# Antibody Fv design against bacterial biotin carboxylase

Target, bacterial biotin carboxylase (possibly a single domain): MSETIQSDMGANVWKILVAPGDRVEEESTLMILEAMKMEIPILAEDAGTVVAVHVAEGDSVASGQPLVEFETA

Starting Fv (heavy chain H:, light chain L:, each numbered sequentially): VH: EVQLVQSGAEVKKPGESLKISCKGSGYSFIFRNHGWVRQMPGKGLEWMGIISVIFSDIRYSPSFQGQVTISADKSITTAYLQWSSLKASDTAMYYCARPRTWFSNQPMRLWGQGTLVTVSS VL: DIVMTQTPLSSPVTLGQPASISCRSSQSLVDSYGINQLSWLQQRPGQPPRLLIYEASNRRSGVPDRFSGSGAGTDFTLKISRVEAEDVGVYYCMQSREEPYTFGGGTKVEIK

In silico complex, binder last:
Amino acid sequence: MSETIQSDMGANVWKILVAPGDRVEEESTLMILEAMKMEIPILAEDAGTVVAVHVAEGDSVASGQPLVEFETA
Amino acid sequence: EVQLVQSGAEVKKPGESLKISCKGSGYSFIFRNHGWVRQMPGKGLEWMGIISVIFSDIRYSPSFQGQVTISADKSITTAYLQWSSLKASDTAMYYCARPRTWFSNQPMRLWGQGTLVTVSS
Amino acid sequence: DIVMTQTPLSSPVTLGQPASISCRSSQSLVDSYGINQLSWLQQRPGQPPRLLIYEASNRRSGVPDRFSGSGAGTDFTLKISRVEAEDVGVYYCMQSREEPYTFGGGTKVEIK
């Protein structure tokens, strides 16, 4: 089952820690956003494989914007 | 294991105070919002409010503003719902719930088991 | 507040037959990205609610494919293609388009 992880808020993409093909575990950090002077990790809810990364480091993202697509095990 | 575990059932009298808890485990507590839902006996669901732990931002449904206090203690990964003076009409099942992420397209992904509060003379 | 109207109140269904539940909102649930902020929850007897469907039609991982959601704007439908014994319970729609989040009144699905 493929899932898309979306941003919950307006933020800047500070670091991307995964690439397509990467296997991640539950609660793994996929990327770090910066908002309101805070570093906000985007976490995997389930174990799975990264299918696509829709953003790049340095991008500005809006609330609801797709960030990562992955296939859950 | 990712879960929300709530404190046990309560039997109280009108006018007494109460604080019930919702302990989150197996996930990064401060990077998830935590909400509270009331279900009166034999009735549907009512959203009471939500706390954003990292920002210390608390928002209430207007129906519950001033009636309850939502809080959290990040050092023990626990959210709270509190009454200063219980009424018989507060008798209900209370659930904590959290989204997948912050405000998330899955706003009530994970639920606690519920805490039954009974308030009677 | 957005009012959520759910019909029917009760849906007795013969085992293996379909069930259909309607949810109507007093305002559009479409957000600025074109996403319908509508979820479906299941509450089995004696259990907390659980999420089945989000964004009107997206099935949560692990939910059987006999559950499907459809609709947009103000009119939404949950369908169970073949009701099984474990599907007995109360189903709620919930909007998260704006606070306060609000629920439909619930639909009891039961085997007749």

All structures and binding outcomes here were computed, not measured.

## Design 1

Isoleucine in place of H:Arg100, with serine in place of H:Thr101, had essentially no effect on predicted binding. The isoleucine stayed against target Glu45 but gave up arginine's salt bridge to Glu3 and contact with Ile5. Hydrogen bonds from H:101 and the H:Phe103 backbone to target Asp8 also disappeared. The contacts did not explain why these losses were tolerated. The starting Fv remained the parent, the basis for further mutations.

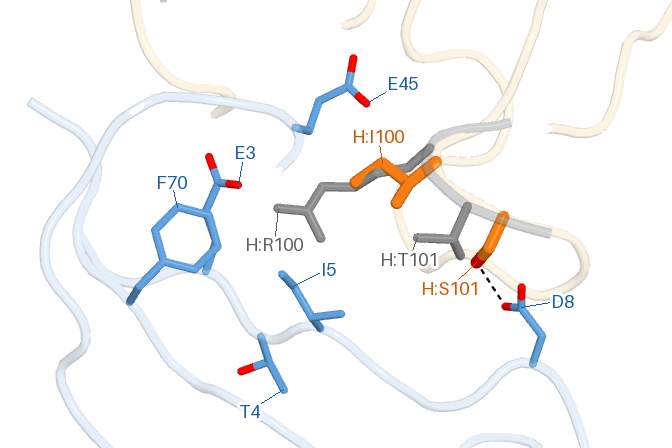
Isoleucine at H:100 and serine at H:101 near target Glu3, Asp8 and Glu45, with old side chains gray, new ones orange and target residues blue. These views use one predicted model apiece and draw its polar contacts as dashes; the discussion ignores those that don't recur across predictions.

## Design 2

The variant with serine in place of H:Gly26, valine in place of H:Thr101 and threonine in place of H:Arg109 was predicted to bind about as well as the parent, which was retained. H:26 lay outside the interface, and H:Val101 could not form threonine's hydrogen bond to target Asp8. H:Thr109 hydrogen-bonded to target Glu45, while L:Arg60 took over the salt bridge to Asp46, possibly compensating for the missing arginine.

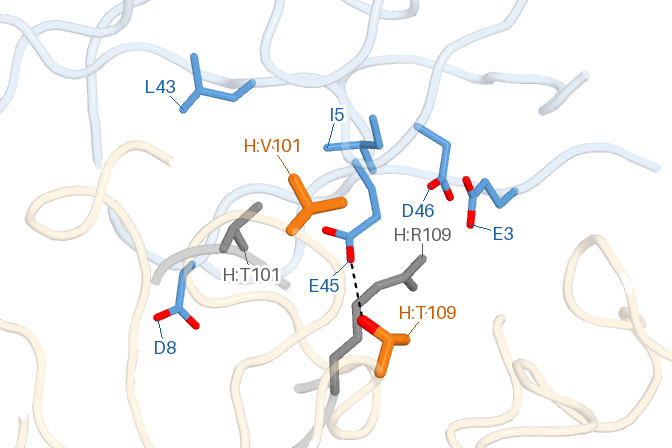
Threonine at H:109 and valine at H:101 near target Asp8, Glu45 and Asp46.

## Design 3

Model output for valine in place of H:Ile54 and methionine in place of H:Trp102: improved binding. The smaller valine still reached target Met38. Methionine kept tryptophan's contact with target Ile40 but not Asp8, and H:Phe103 also settled against Ile40. A flexible side chain may have fitted this hydrophobic patch better, though neither mutation was tested alone. This became the parent.

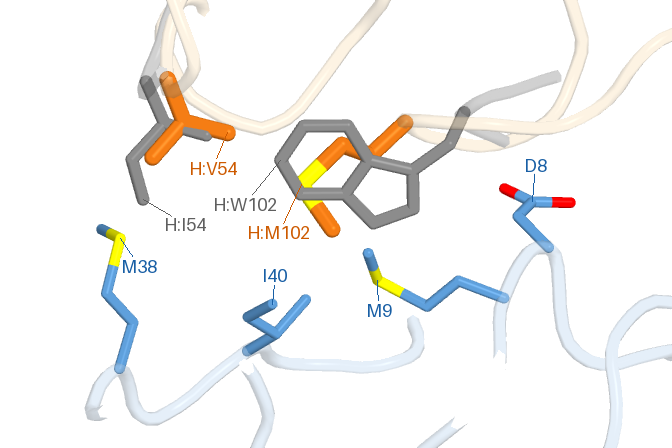
Methionine at H:102 and valine at H:54 near target Met38 and Ile40.

## Design 4

Logged serine in place of H:Thr101, arginine in place of H:Gln106 and phenylalanine in place of L:Ile35. Predicted affinity: improved. H:Arg106 formed a salt bridge with target Asp8, where glutamine had made no lasting contact. L:Phe35 kept target Thr4 and Gln6 and added Pro66, a good partner for an aromatic ring. Either gain could have helped, whereas H:Ser101 had no stable partner. All three mutations were carried forward.

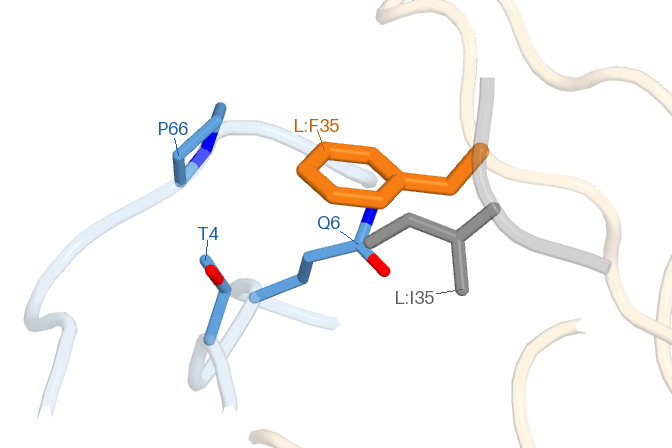
Phenylalanine at L:35 near target Thr4, Gln6 and Pro66.

## Design 5

Threonine in place of H:Ser104, with glycine in place of H:Arg109, weakened predicted binding. Glycine removed salt bridges to target Glu3, Glu45 and Asp46, and H:Arg106 lost its bridge to Asp8. These losses apparently outweighed threonine's closer contact with target Asp8 and a new bridge from H:Arg100 to Asp46.

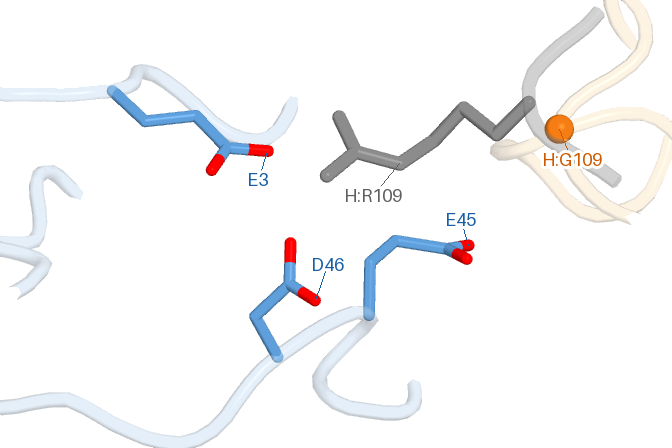
Glycine at H:109 near target Glu3, Glu45 and Asp46.

## Design 6

With leucine in place of H:Met102 and threonine in place of H:Ser104, the variant roughly matched the parent in predicted binding. Leucine lost methionine's contact with target Ile40, and threonine only grazed Gln6 and Asp8. Other hydrophobic binder residues may have covered Ile40 sufficiently. The parent was kept.

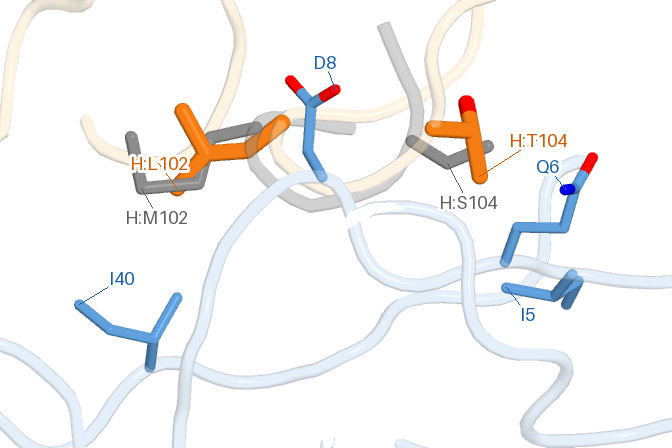
Leucine at H:102 and threonine at H:104 near target Gln6, Asp8 and Ile40.

## Design 7

Model output for lysine in place of H:Arg32, histidine in place of H:Arg109, alanine in place of L:Asp31 and tyrosine in place of L:Arg59: greatly impaired binding. The Fv could not be placed reliably, so its new contacts were unknown. In the parent, the two heavy-chain arginines had between them paired with target Glu3, Glu27, Glu45 and Asp46. Disturbing that network was a plausible cause.

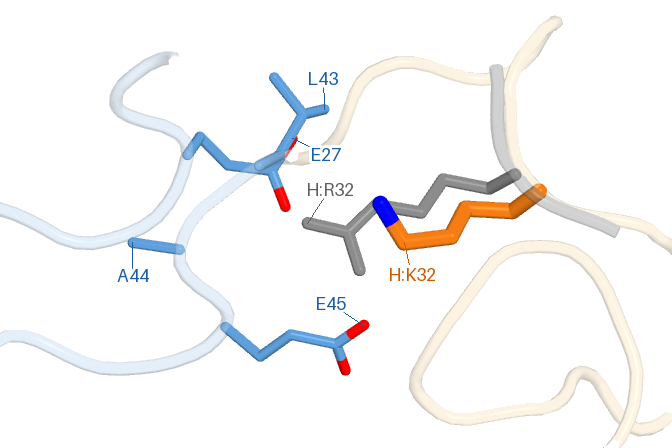
Lysine at H:32, shown with target Glu27, Ala44 and Glu45.

## Design 8

Logged leucine in place of H:Phe103, threonine in place of H:Ser104, glutamine in place of L:Asp31 and arginine in place of L:Gln37. Predicted affinity: improved. H:Leu103 rested against target Asp8 instead of Met9, Ile40 and Ile42. L:Arg37 preserved a hydrogen bond to target Gln6, while L:Gln31 lost one and H:Thr104 made no stable contact. The benefit may have been indirect, since H:Arg106 newly bonded to target Gln6, and H:Arg109 to Glu26 and the Glu45 backbone. This became the parent.

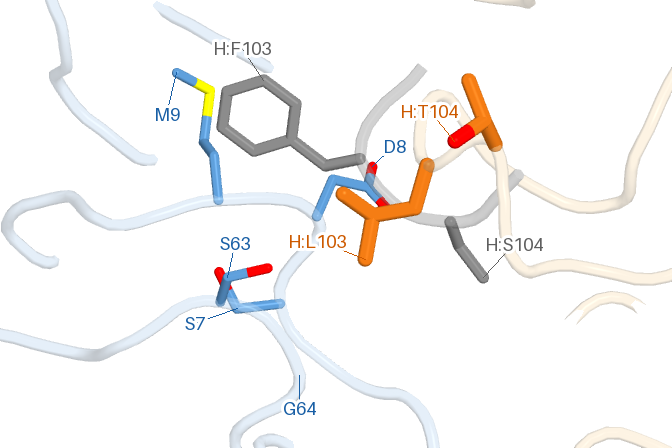
Leucine at H:103 and threonine at H:104 near target Asp8 and Met9, with the old binder overlaid on the new pose.

## Design 9

Leucine in place of H:Phe55, tryptophan in place of both H:Arg109 and L:Tyr33, and aspartate in place of L:Asn58 sharply weakened predicted binding. H:Leu55 retained target Met36 but lost Met9, Met38 and Ile40, and H:Trp109 could not replace the salt bridges to Glu26 and Asp46. A new hydrogen bond from L:Trp33 to the target Gly64 backbone was apparently too little compensation.

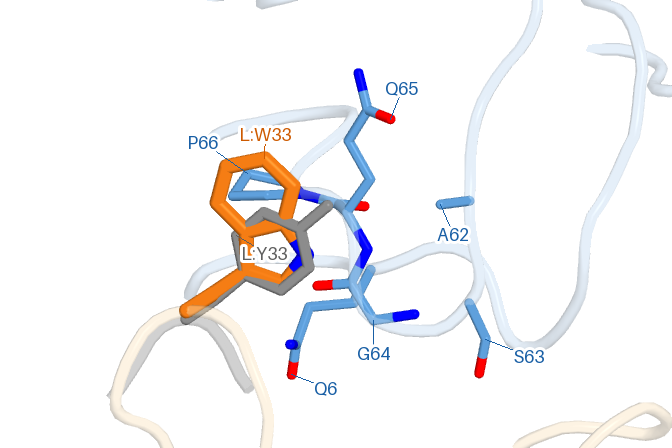
Tryptophan at L:33 near target Gly64, Gln65 and Pro66.

## Design 10

The variant with lysine in place of both H:Arg109 and L:Glu98, and tryptophan in place of L:Tyr101, was predicted to be about as good a binder as the parent. H:Lys109 kept the positive charge and the salt bridges to target Glu26 and Asp46, adding one to Glu45. Neither light-chain position engaged the target. The parent stayed unchanged.

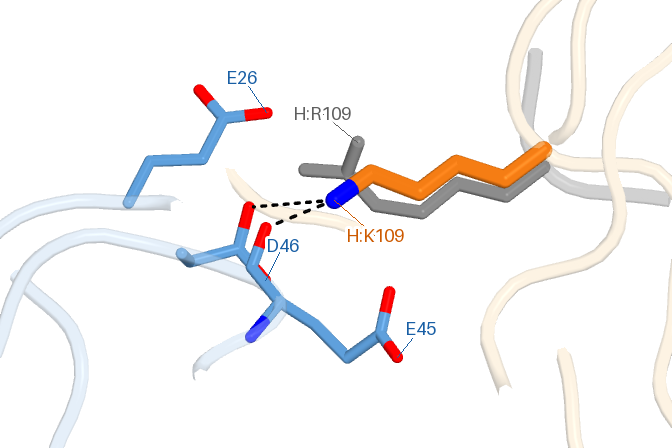
Lysine at H:109 near target Glu26, Glu45 and Asp46.

## Design 11

Model output for glycine in place of H:Leu103 and lysine in place of H:Arg109: improved binding. Glycine exchanged leucine's side-chain contact with target Asp8 for a backbone hydrogen bond. Lysine bridged to target Glu45 and Asp46, without arginine's link to Glu26. Because design 10 had included this lysine without benefit, glycine's flexibility was the likelier contributor, though it was not isolated. Both mutations were carried forward.

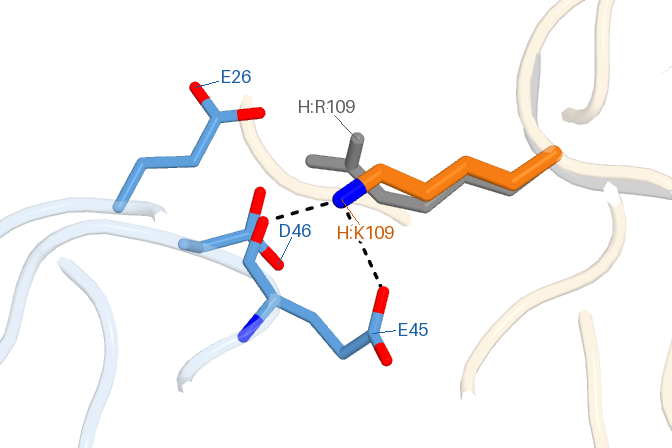
Lysine at H:109, shown with target Glu26, Glu45 and Asp46.

## Design 12

Logged glycine in place of H:Arg100 and arginine in place of H:Lys109. Predicted affinity: worsened. Glycine lost the salt bridges to target Glu3 and Asp46 and most of the contact with Glu45. H:Arg109 reached those residues, but one cation probably served this acidic cluster less well than the parent's pair.

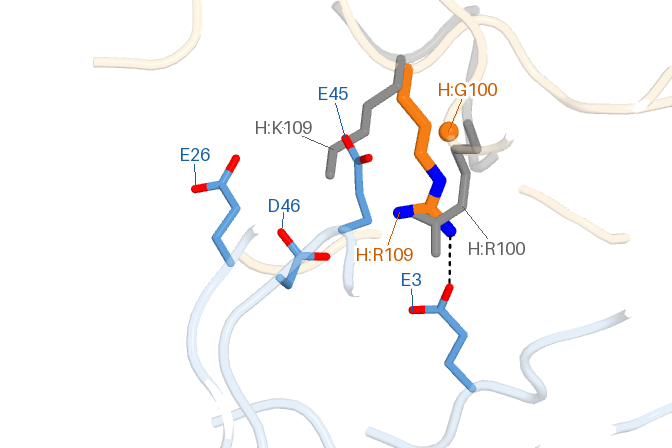
Arginine at H:109 and glycine at H:100 near target Glu3, Glu45 and Asp46.

## Design 13

Asparagine in place of H:Gly103, alanine in place of H:Pro107 and isoleucine in place of L:Phe35 weakened predicted binding. Asparagine added hydrogen bonds to target Asp8 and Ser63, but isoleucine lost Thr4 and Pro66 and only brushed Gln6. Losing the aromatic ring may have dominated. H:107 made no contact either way, although removing proline could have loosened the loop.

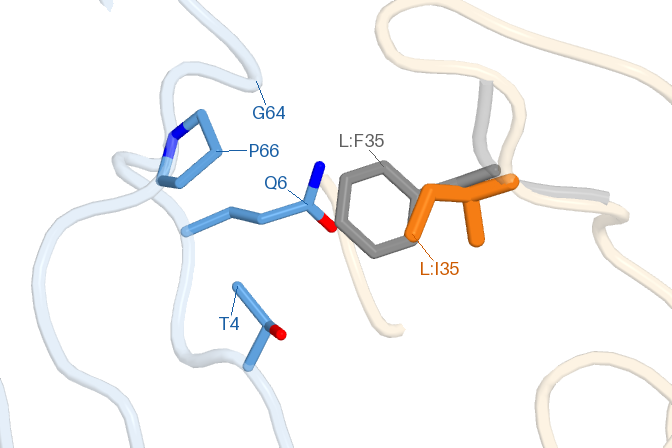
Isoleucine at L:35 near target Thr4, Gln6 and Pro66.

## Design 14

With lysine in place of H:Tyr27, histidine in place of H:Ser101, phenylalanine in place of H:Met102 and arginine in place of H:Gly103, the variant was a far worse predicted binder than the parent. Despite its charge, lysine scarcely reached target Glu27, where tyrosine had rested. Backbone hydrogen bonds from H:101 to target Glu45 and H:102 to Asp8 vanished. Bulkier side chains may have distorted CDR-H3, even though H:Arg103 bonded to target Asp8 and Ser63.

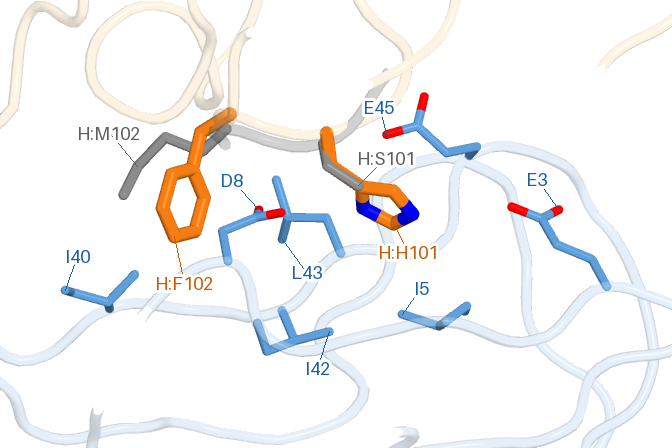
Phenylalanine at H:102 and histidine at H:101 near target Ile5, Asp8 and Ile40.

## Design 15

Model output for phenylalanine in place of H:Tyr27, tyrosine in place of both H:Phe31 and H:Gly103, and glycine in place of L:Asn58: impaired binding. Contacts at H:27 and L:58 changed little. H:Tyr31 lost target Ile40, H:Val54 lost Met38, and H:Ser101 lost its bond to Glu45. Together, these losses probably outweighed the new packing of H:Tyr103 against target Asp8 and Met9.

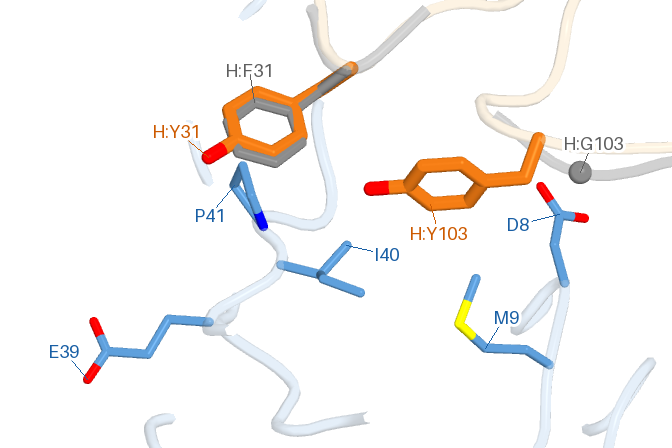
Tyrosines at H:31 and H:103 near target Asp8, Met9, Ile40 and Pro41.

## Design 16

Logged histidine in place of H:Met102, tyrosine in place of H:Gly103, leucine in place of L:Tyr33 and phenylalanine in place of L:Asn58. Predicted affinity: greatly worsened. H:His102 left target Asp8, Met9 and Ile40 for Ile42 and Leu43, suggesting a displaced loop. L:Leu33 kept target Pro66 but lost Gly64 and Gln65. New contacts from L:Phe58 to the target's N-terminus did not rescue the design.

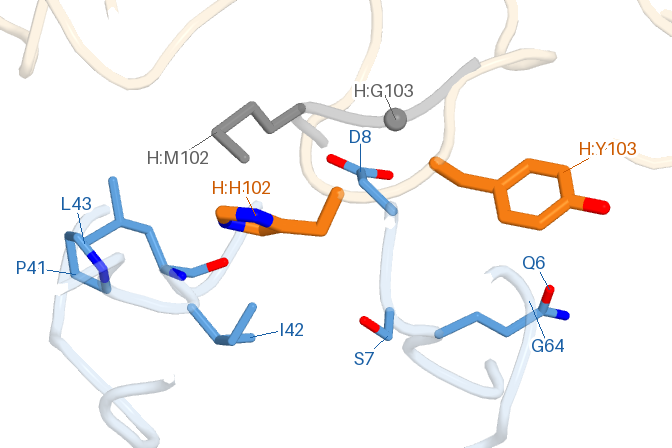
Histidine at H:102 and tyrosine at H:103 near target Asp8, Ile42 and Leu43, with the old binder overlaid on the new pose.

## Design 17

Histidine in place of H:Met102, leucine in place of L:Tyr33, threonine in place of L:Phe35 and phenylalanine in place of L:Arg59 severely weakened predicted binding. Histidine again shifted toward target Ile42 and Leu43, and leucine again lost Gly64 and Gln65. L:Thr35 disengaged, L:Phe59 only skimmed target Met1, and L:Arg37 lost its bond to Gln6. The resemblance to design 16 implicated the shared mutations without separating them.

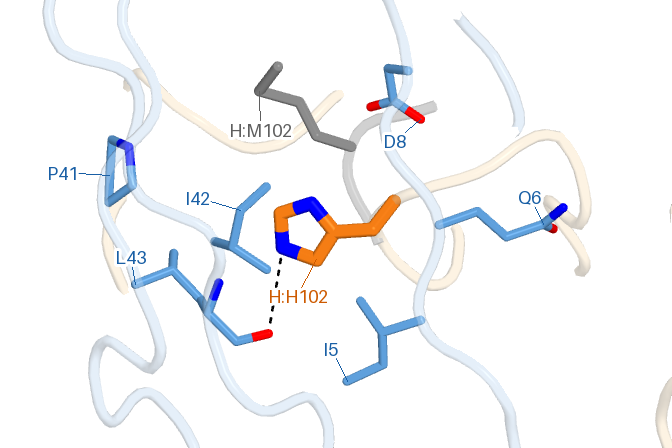
Histidine at H:102 near target Ile5, Ile42 and Leu43, with the old binder overlaid on the new pose.

## Design 18

The variant with isoleucine in place of H:Arg100 and leucine in place of both H:Met102 and H:Gly103 was predicted to bind far worse than the parent. H:Ile100 lost the salt bridges to target Glu3 and Asp46, H:Leu102 lost Met9 and Ile40, and H:Ser101 lost its bond to Glu45. Each new residue had been tolerated in an earlier design, so the combination or the changed background was probably responsible.

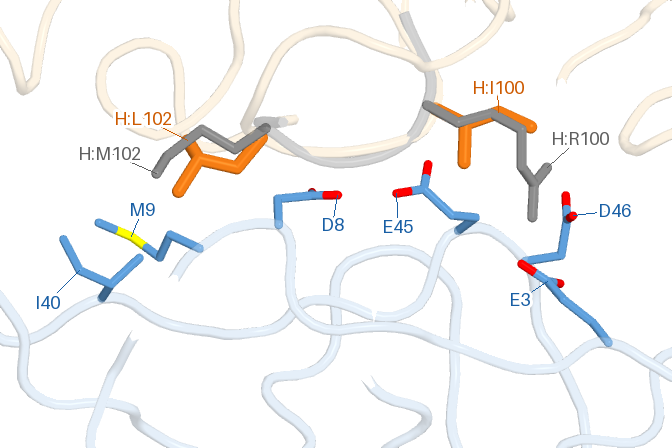
Leucine at H:102 and isoleucine at H:100 near target Glu3, Met9, Ile40 and Asp46.

## Final design

Design 11 was the best overall, with far better predicted binding than the starting Fv. It also inherited mutations from designs 3, 4 and 8.

Final sequence: VH: EVQLVQSGAEVKKPGESLKISCKGSGYSFIFRNHGWVRQMPGKGLEWMGIISVVFSDIRYSPSFQGQVTISADKSITTAYLQWSSLKASDTAMYYCARPRSMGTNRPMKLWGQGTLVTVSS VL: DIVMTQTPLSSPVTLGQPASISCRSSQSLVQSYGFNRLSWLQQRPGQPPRLLIYEASNRRSGVPDRFSGSGAGTDFTLKISRVEAEDVGVYYCMQSREEPYTFGGGTKVEIK

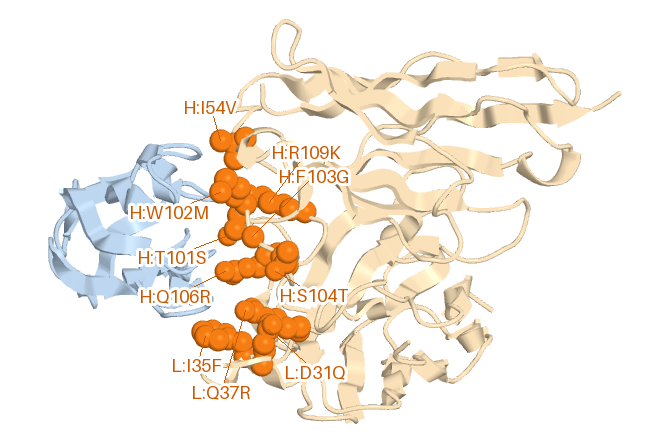
The final complex, with the target pale blue, the binder pale orange and side chains that differ from the start as orange spheres.

## What the predictions favored

The predictions favored positive charge facing the target's acidic residues: H:Arg32, H:Arg98, H:Arg100 and lysine or arginine at H:109 around Glu3, Glu27, Glu45 and Asp46, and H:Arg106 at Asp8.

They also favored hydrophobic cover of target Met9, Met36, Met38, Ile40 and Pro41 by H:Phe31, H:Val54, H:Phe55 and H:Met102. Aromatic rings at L:33 and L:35 suited the surface around target Gln6 and Pro66. Small residues at H:101 and H:103 accompanied backbone hydrogen bonds to target Glu45 and Asp8.

Changes to avoid, all inferred from combined mutations, were glycine at H:100 or H:109, histidine at H:102, added bulk across H:101–103, and loss of the rings at H:55, L:33 or L:35. Uncharged replacements at H:100 or H:109 were tolerated only in the starting background.